Scientist: The target is bacteriophage lambda head decoration protein D, from Paracoccaceae, possibly just one domain of it.

Target sequence: MALKQSNMAQLRETTPSGYVSGARMVGIATYTVAQAFTAASDKLELAVLPADARLVSAELIGVGVGAITATMGLMSGEVGASDNARTVGNQLLAAVSINDTAAKATTLACLNIAPSNVHRSIGVTLSGNVAAGSAKKITLVLEYVF

Starting minibinder: GEQEYLLRVDLEGYSEEQAEEEFERTGERARDAYLSLADGMSMLEAYVEEEDGNYTLYFEFRRRN

Predicted starting complex, target first:
Amino acid sequence: MALKQSNMAQLRETTPSGYVSGARMVGIATYTVAQAFTAASDKLELAVLPADARLVSAELIGVGVGAITATMGLMSGEVGASDNARTVGNQLLAAVSINDTAAKATTLACLNIAPSNVHRSIGVTLSGNVAAGSAKKITLVLEYVF
Amino acid sequence: GEQEYLLRVDLEGYSEEQAEEEFERTGERARDAYLSLADGMSMLEAYVEEEDGNYTLYFEFRRRN
């Protein structure tokens, strides 16, 4: 328990005044399937959970992608890196349908993602191929705070 | 591909000065996070709206091509 007092002193000296940094953020990331998505090889790096952000909700919406399921979670590696070794987790959605519908991660799944001091991508994989089409979209609505 | 990102920030109880500070801070953070997401990602717009003393920040990103 000795660390409790030390942490509080540090927080007081380094914390910005009041609740100014607690603003609620809503991000809407949209991907259009302009080129075919190949389930065996492709991963969608769809949005970024910024450094220090606490995720509150995440909802994935598919339009025109067909009878497939989506898996969504944190991506390994740096945001935007072209590295085939990057993986997509399943912390938020594990093989759920987005066939002209929305799939929302549980609040518990969102809150189980601890804040990090680095930016982390949120990625999606699909259970099946999606042929190219300008009306085919995958959208992620994120809510987070600092 | 074709990627778009819209960030909306609702600032409850902020003064005008606090909203300006948050606009700059969140804008820097958003650019840092999203310009790397895909080759050709750029910020199209960044602006502040005010309604009845409440501020809302908007940042819009789009992948060119």

All structures and changes in binding here are computed predictions, not laboratory measurements.

What happens with Glu22→Pro + Ser36→Glu, both in the binder's helix?

Colleague: This mutant is predicted to bind far worse. Glu22 lightly touches target Val20 and Met25, and Ser36 grazes target Val79 and Gly80, but the mutant cannot be placed reliably. Proline may disrupt the helix, though its effect can't be separated from the glutamate's.

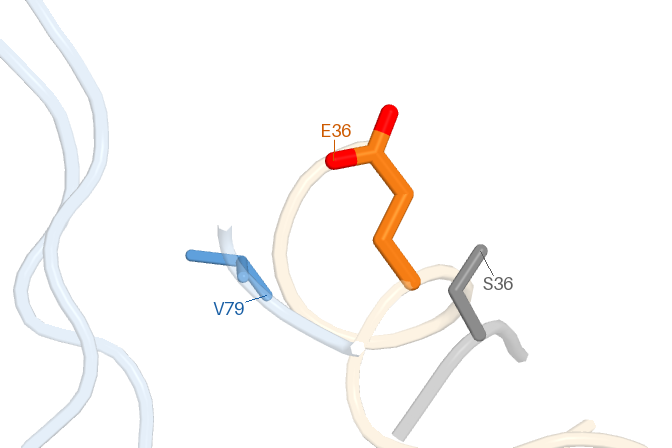
Ser36→Glu near target Val79, with the old side chain in gray, the new one in orange and the target in blue. The close-ups each come from a single predicted structure, whose polar contacts are dashed; the text follows the consensus of the predictions, so the two can differ.

Scientist: What about Glu2→Tyr, early in the binder's first strand?

Colleague: Predicted binding is about the same, so the parent sequence, our best design so far, is still the starting one. Tyrosine keeps the backbone hydrogen bond to target Thr32 and adds packing against that residue, to no evident benefit.

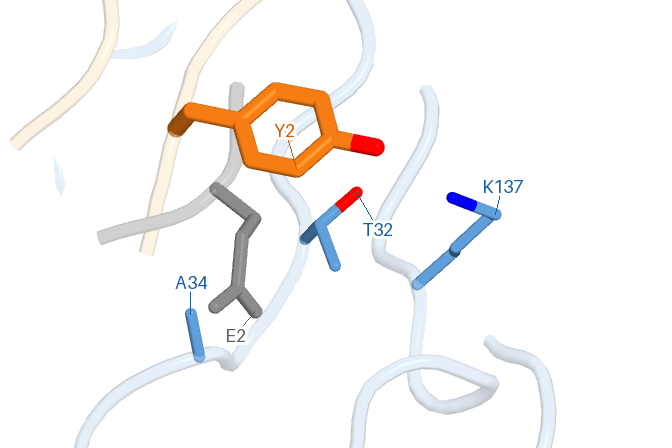
Glu2→Tyr with target Thr32, Ala34 and Lys137.

Scientist: And Val9→Trp, further along that strand?

Colleague: The calculation strongly disfavors it. Valine rests against target Met25, whereas tryptophan yields no trustworthy complex. The large indole ring probably doesn't fit a space that suits a compact, strand-friendly side chain.

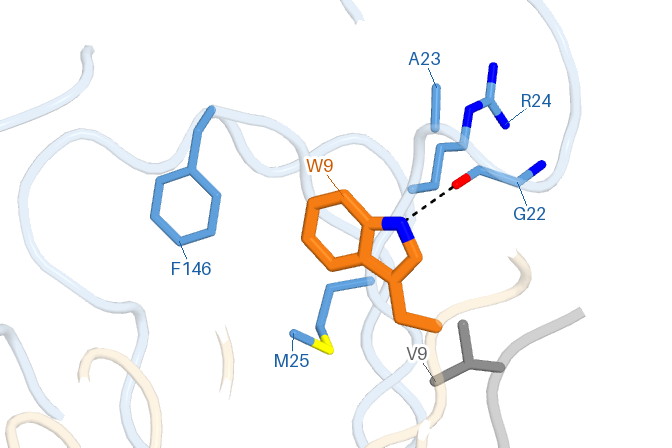
Val9→Trp among target Gly22, Ala23, Arg24, Met25 and Phe146.

Scientist: How does Gln3→Thr + Tyr14→Asn fare, in the first strand and the loop after it?

Colleague: It is expected to be a weaker binder. Gln3 lies against target Tyr31 and hydrogen-bonds to the backbone of target Glu45, while Tyr14 leans on target Val20. The shorter replacements may not reach those partners, but the mutant's placement is too uncertain to tell.

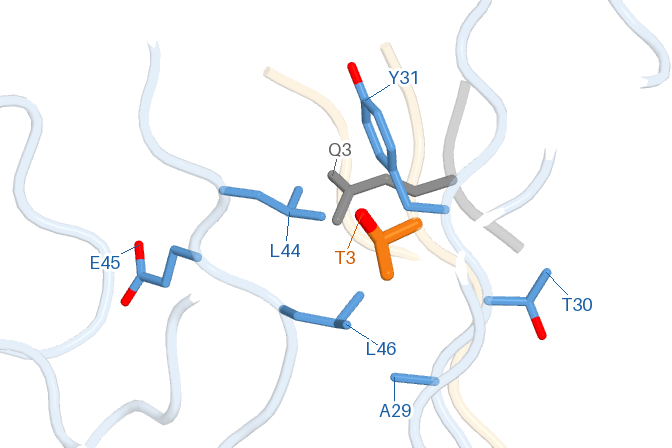
Gln3→Thr with nearby target residues, including Tyr31, Leu44 and Glu45.

Scientist: What does Leu37→Met + Glu45→Asp do, in the binder's helix and second strand?

Colleague: It is predicted to bind better and becomes the parent sequence. Leu37 contacts target Glu45 and Val79. With the binder repositioned, methionine keeps these and also reaches target Ala47 and Val48, so its long, flexible side chain seems to suit this largely hydrophobic patch. Binder residue 45 has no lasting target contact in either form, which makes methionine the likelier cause, though neither edit appears alone.

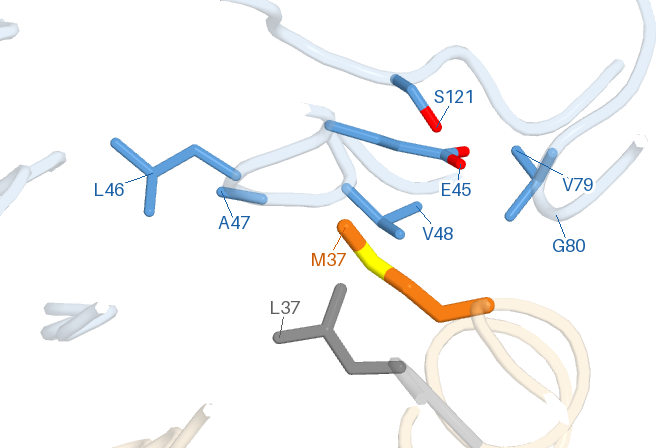
Leu37→Met with surrounding target residues, including Glu45, Ala47, Val48 and Val79.

Scientist: From there, what about Asp32→Glu + Met37→Gln in the helix?

Colleague: That is expected to be a much weaker binder. Asp32's hydrogen bond to target His119 dwindles to a faint touch, Gln37 retains only target Val79, and the binder shifts. Glutamate may be too long for that bond, and glutamine too polar for the patch methionine covers.

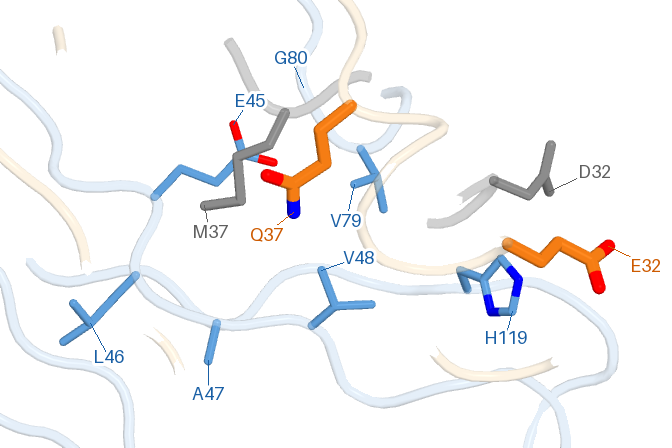
Asp32→Glu + Met37→Gln with target residues including Glu45, Ala47, Val48, Val79 and His119.

Scientist: And Glu2→Asp + Arg29→Lys, in the first strand and the helix?

Colleague: The pair is disfavored by the calculation. Asp2 keeps the backbone bond to target Thr32 and adds contact with target Tyr31. Arg29, however, lies against target Phe146, whereas lysine only brushes target His119 in a shifted complex. Arginine's flat guanidinium group may be the better partner for an aromatic ring.

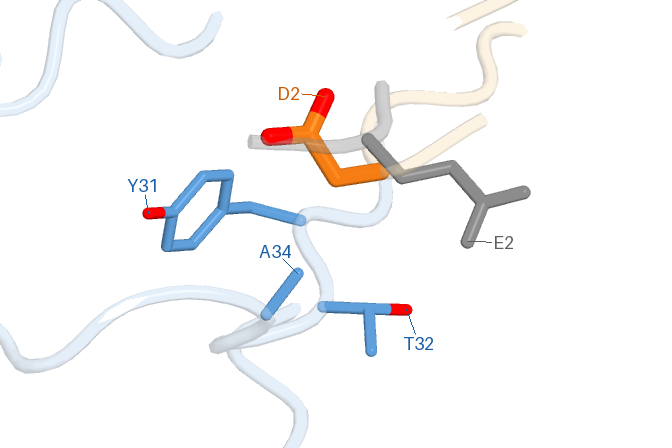
Glu2→Asp beside target Tyr31, Thr32 and Ala34.

Scientist: What comes of Asp10→Glu + Thr26→Leu, again in the first strand and the helix?

Colleague: It is predicted to bind far worse. Glu10 keeps the backbone bond to target Arg24 and adds a salt bridge to it, leucine meets target Met25 as threonine does, and binder Met37 gains a backbone bond to target Gly80. These contacts look like gains and don't explain the result.

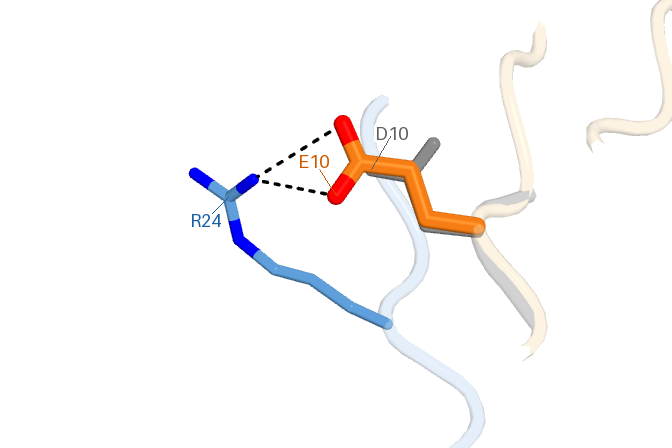
Asp10→Glu beside target Arg24, with the old binder laid onto the new pose.

Scientist: Suppose the mutant is Glu12→Pro + Thr26→Leu, with the proline in the loop before the helix?

Colleague: The calculation strongly disfavors that too. Residue 12 skims target Ser21 and Gly22 either way, while Leu26 reaches target Phe146 as well as Met25. The binder moves, its Arg29 gains a salt bridge to target Asp52, and its Tyr14 leaves target Val20. Leu26 is common to this mutant and the previous one, which casts suspicion on it without isolating it.

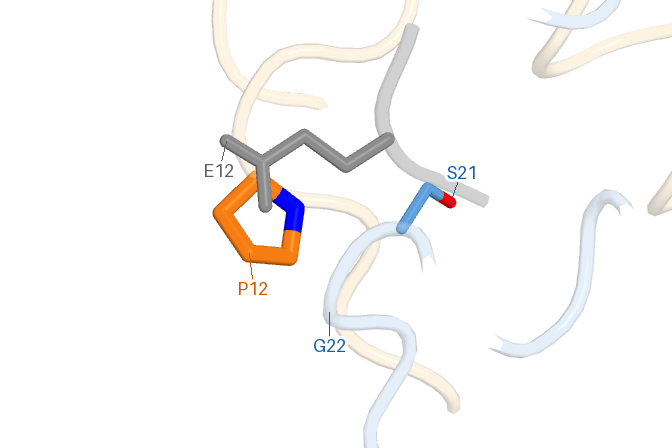
Glu12→Pro next to target Ser21 and Gly22.

Scientist: How about Leu35→Phe in the helix?

Colleague: This one is expected to be a stronger binder, and Phe35 joins the parent sequence. Neither side chain makes a consistent target contact. The binder shifts, and its Tyr34 loses a hydrogen bond to the backbone of target Val48. The contacts don't account for the gain; perhaps the ring changes how the helix sits within the binder.

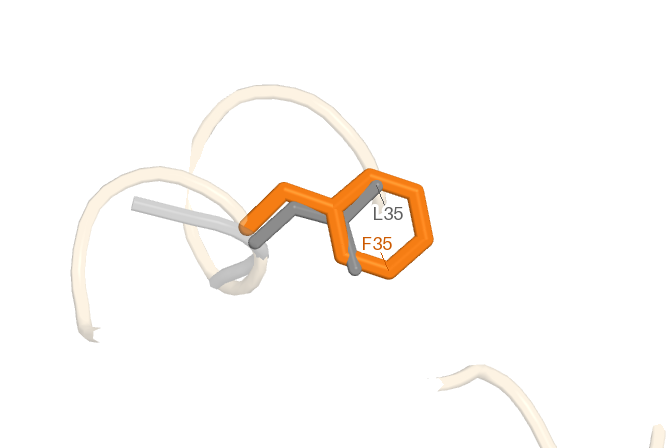
Leu35→Phe, with no target residue close enough to draw.

Scientist: What about Thr26→Ser + Arg63→Lys, in the helix and third strand?

Colleague: The calculation favors it, so both edits are carried forward. Threonine's packing against target Met25 becomes a light touch with serine, and Lys63 gives up arginine's marginal contact with target Glu45. A smaller residue at 26 may let the helix settle more comfortably, although the lysine could also contribute.

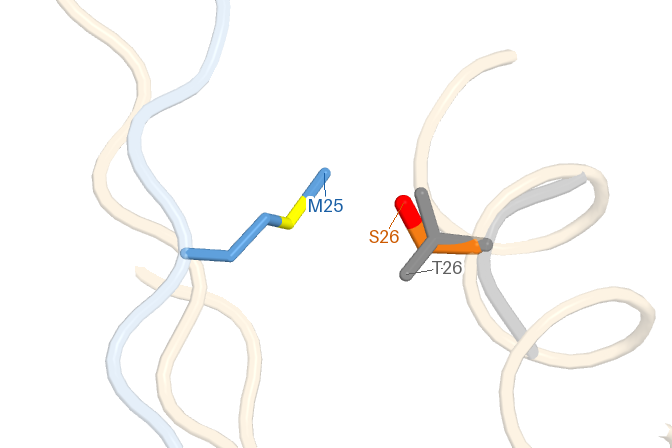
Thr26→Ser beside target Met25.

Scientist: Back in the first strand, what does Glu2→Ser do?

Colleague: It is predicted to bind about as well as the parent sequence, which keeps Glu2. The backbone bond to target Thr32 persists. As with tyrosine here, the main chain seems to matter more than the side chain.

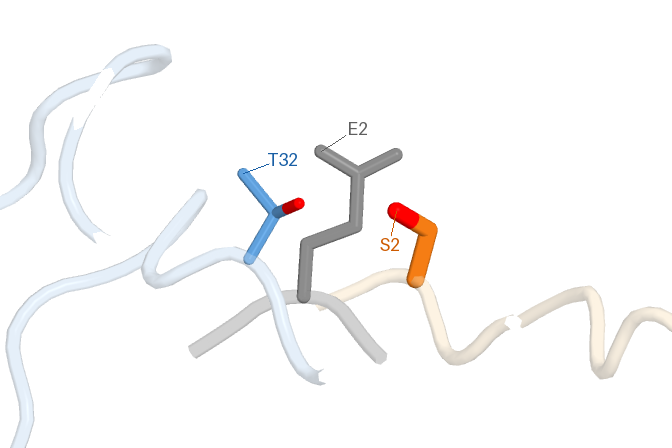
Glu2→Ser next to target Thr32.

Scientist: And Arg8→Met + Gly13→Tyr, in that strand and the following loop?

Colleague: This mutant is expected to be a far weaker binder. Met8 keeps the backbone bond to target Val26 but loses arginine's packing against it. Gly13 grazes target Val20, and tyrosine adds only a glancing contact with target Tyr19. Either the lost packing or the loss of glycine's flexibility in the loop could be responsible.

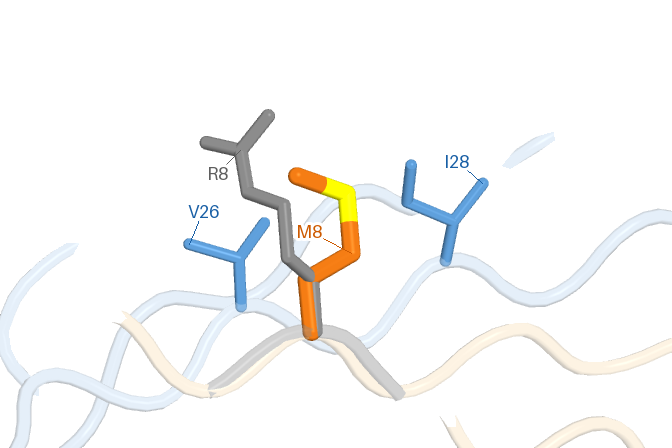
Arg8→Met near target Val26 and Ile28, with the old binder laid onto the new pose.

Scientist: What happens with Tyr14→Glu in the same loop?

Colleague: It is predicted to bind much worse. Glutamate still contacts target Val20, while binder Glu22 gains packing against that valine and binder Ser36 against target Val79. No lost contact explains the drop, but a charged carboxylate is plausibly a poorer neighbor for valine than an aromatic ring.

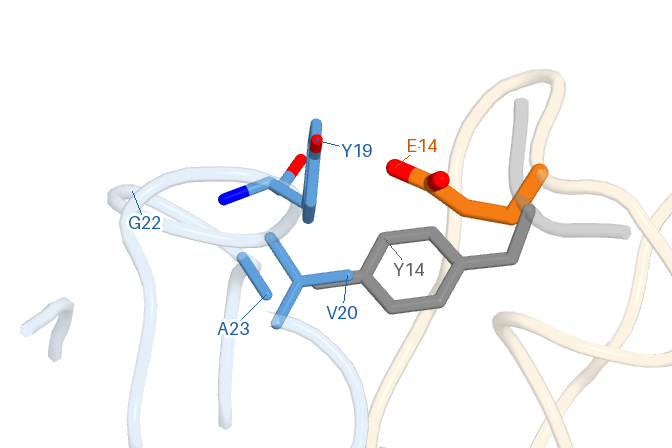
Tyr14→Glu with target Tyr19, Val20, Gly22 and Ala23.

Scientist: How does Tyr14→Phe + Ala33→Val do, in the loop and helix?

Colleague: The calculation disfavors it. The ring at 14 moves from target Val20 to Ser21 and Gly22. Val33 keeps alanine's contacts with target Val48, Pro50 and His119, but binder Tyr34 loses target Val48 and binder Met37 loses target Glu45. Valine's extra bulk may lift its neighbors away, though the loop edit may share the blame.

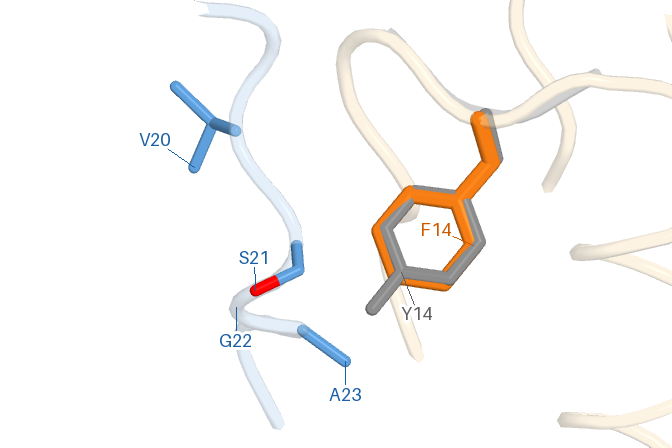
Tyr14→Phe near target Val20, Ser21, Gly22 and Ala23, with the old binder laid onto the new pose.

Scientist: What about Asp32→Tyr in the helix?

Colleague: A much weaker binder is expected. Tyrosine leans against target His119 instead of hydrogen-bonding to it. Binder Ala33 also loses target Pro50, and binder Tyr5 loses its bond to the backbone of target Leu46. Together with the earlier glutamate, this suggests that His119 prefers a short, well-placed hydrogen-bonding partner.

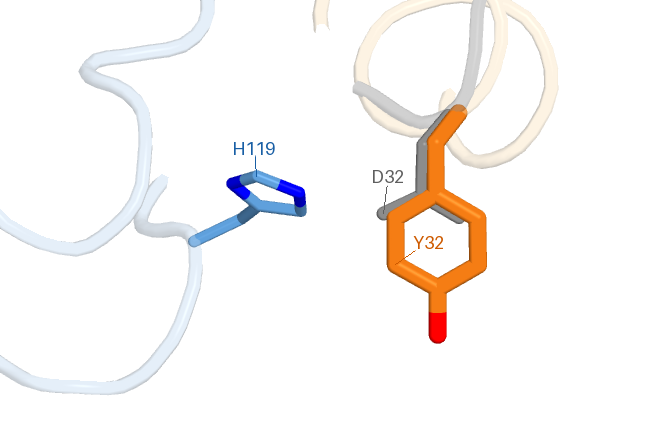
Asp32→Tyr beside target His119.

Scientist: And Ser26→Met, also in the helix?

Colleague: That is strongly disfavored by the calculation. Where serine just brushes target Met25, methionine presses against both Met25 and Phe146, and the binder shifts. This single edit agrees with the leucine and serine mutants: bulk at 26 appears to interfere with the fit, even when it adds contacts.

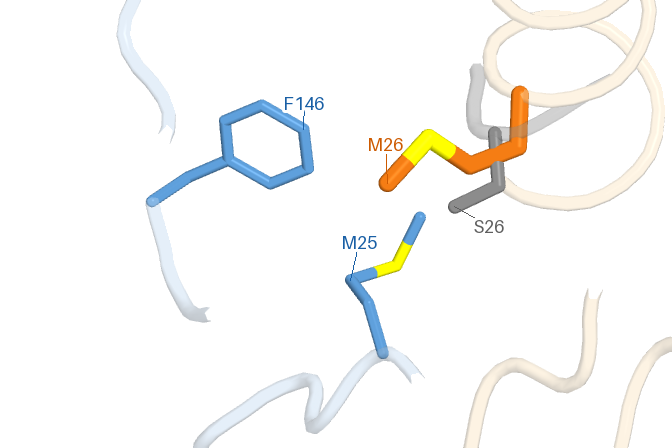
Ser26→Met with target Met25 and Phe146.

Scientist: What does Gly1→Phe + Glu4→Lys do, at the binder's N-terminus and first strand?

Colleague: It is predicted to bind far worse. Glycine's faint contacts with target Tyr31, Thr32 and Ala34 give way to phenylalanine packing against Ala34 and Gln35. Lys4 keeps the backbone bond to target Thr30, but binder Gln3 and Tyr5 lose their bonds to the backbone of target Glu45 and Leu46. The new ring or the reversed charge may unsettle this end of the strand.

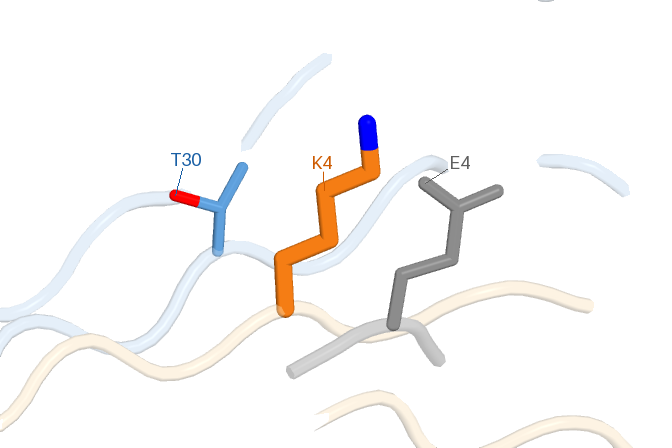
Glu4→Lys next to target Thr30.

Scientist: How about Tyr5→Phe + Arg8→Lys, both in the first strand?

Colleague: It is expected to be a weaker binder. Phe5 still sits against target Ala29 but lacks the hydroxyl to bond with the backbone of target Leu46. Lys8 holds the backbone bond to target Val26 yet, like methionine, loses the packing there. Either loss could matter.

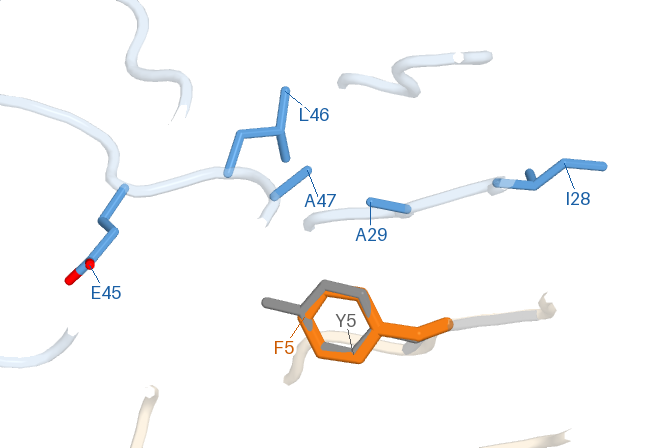
Tyr5→Phe among target Ile28, Ala29, Glu45, Leu46 and Ala47.

Scientist: Which design comes out best overall?

Colleague: The one carrying Thr26→Ser + Leu35→Phe + Leu37→Met + Glu45→Asp + Arg63→Lys. It is predicted to bind far better than the starting design, and its interface is modelled with confidence.

Final sequence: GEQEYLLRVDLEGYSEEQAEEEFERSGERARDAYFSMADGMSMLDAYVEEEDGNYTLYFEFRKRN

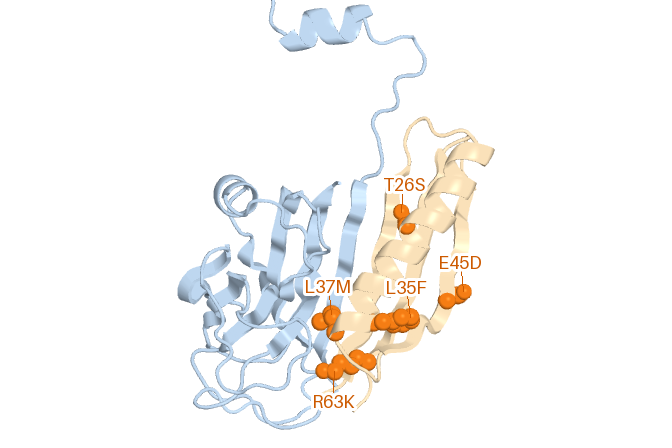
The final complex, with the target in pale blue, the binder in pale orange and side chains that differ from the start as orange spheres.

Scientist: So what does this target want from a binder?

Colleague: The predictions favor a strand that pairs with the target's own, with binder residues 2, 4, 6, 8 and 10 making backbone bonds to target Thr32, Thr30, Ile28, Val26 and Arg24. Position 2 is tolerant. Elsewhere they favor a compact Val9 against target Met25 and, in the loop, Tyr14 against target Val20. Paired edits also point to keeping Gln3 and Tyr5, whose polar tips reach the target's backbone, and Arg8, which lies along target Val26.

On the helix, the favored pattern is a small residue at 26, arginine at 29 against target Phe146, aspartate at 32 bonded to target His119, alanine at 33, and a flexible hydrophobic methionine at 37 over target Ala47, Val48 and Val79. The evidence for 29, 33 and 37 comes only from paired edits. Phenylalanine at 35 is favored too, apparently indirectly.

The calculations argue against bulk at 9, 26 or 32, a negative charge at 14, and probably a polar residue at 37 or proline within the helix. Added contacts alone are a poor guide, since several mutants gain them and are still predicted to bind far worse.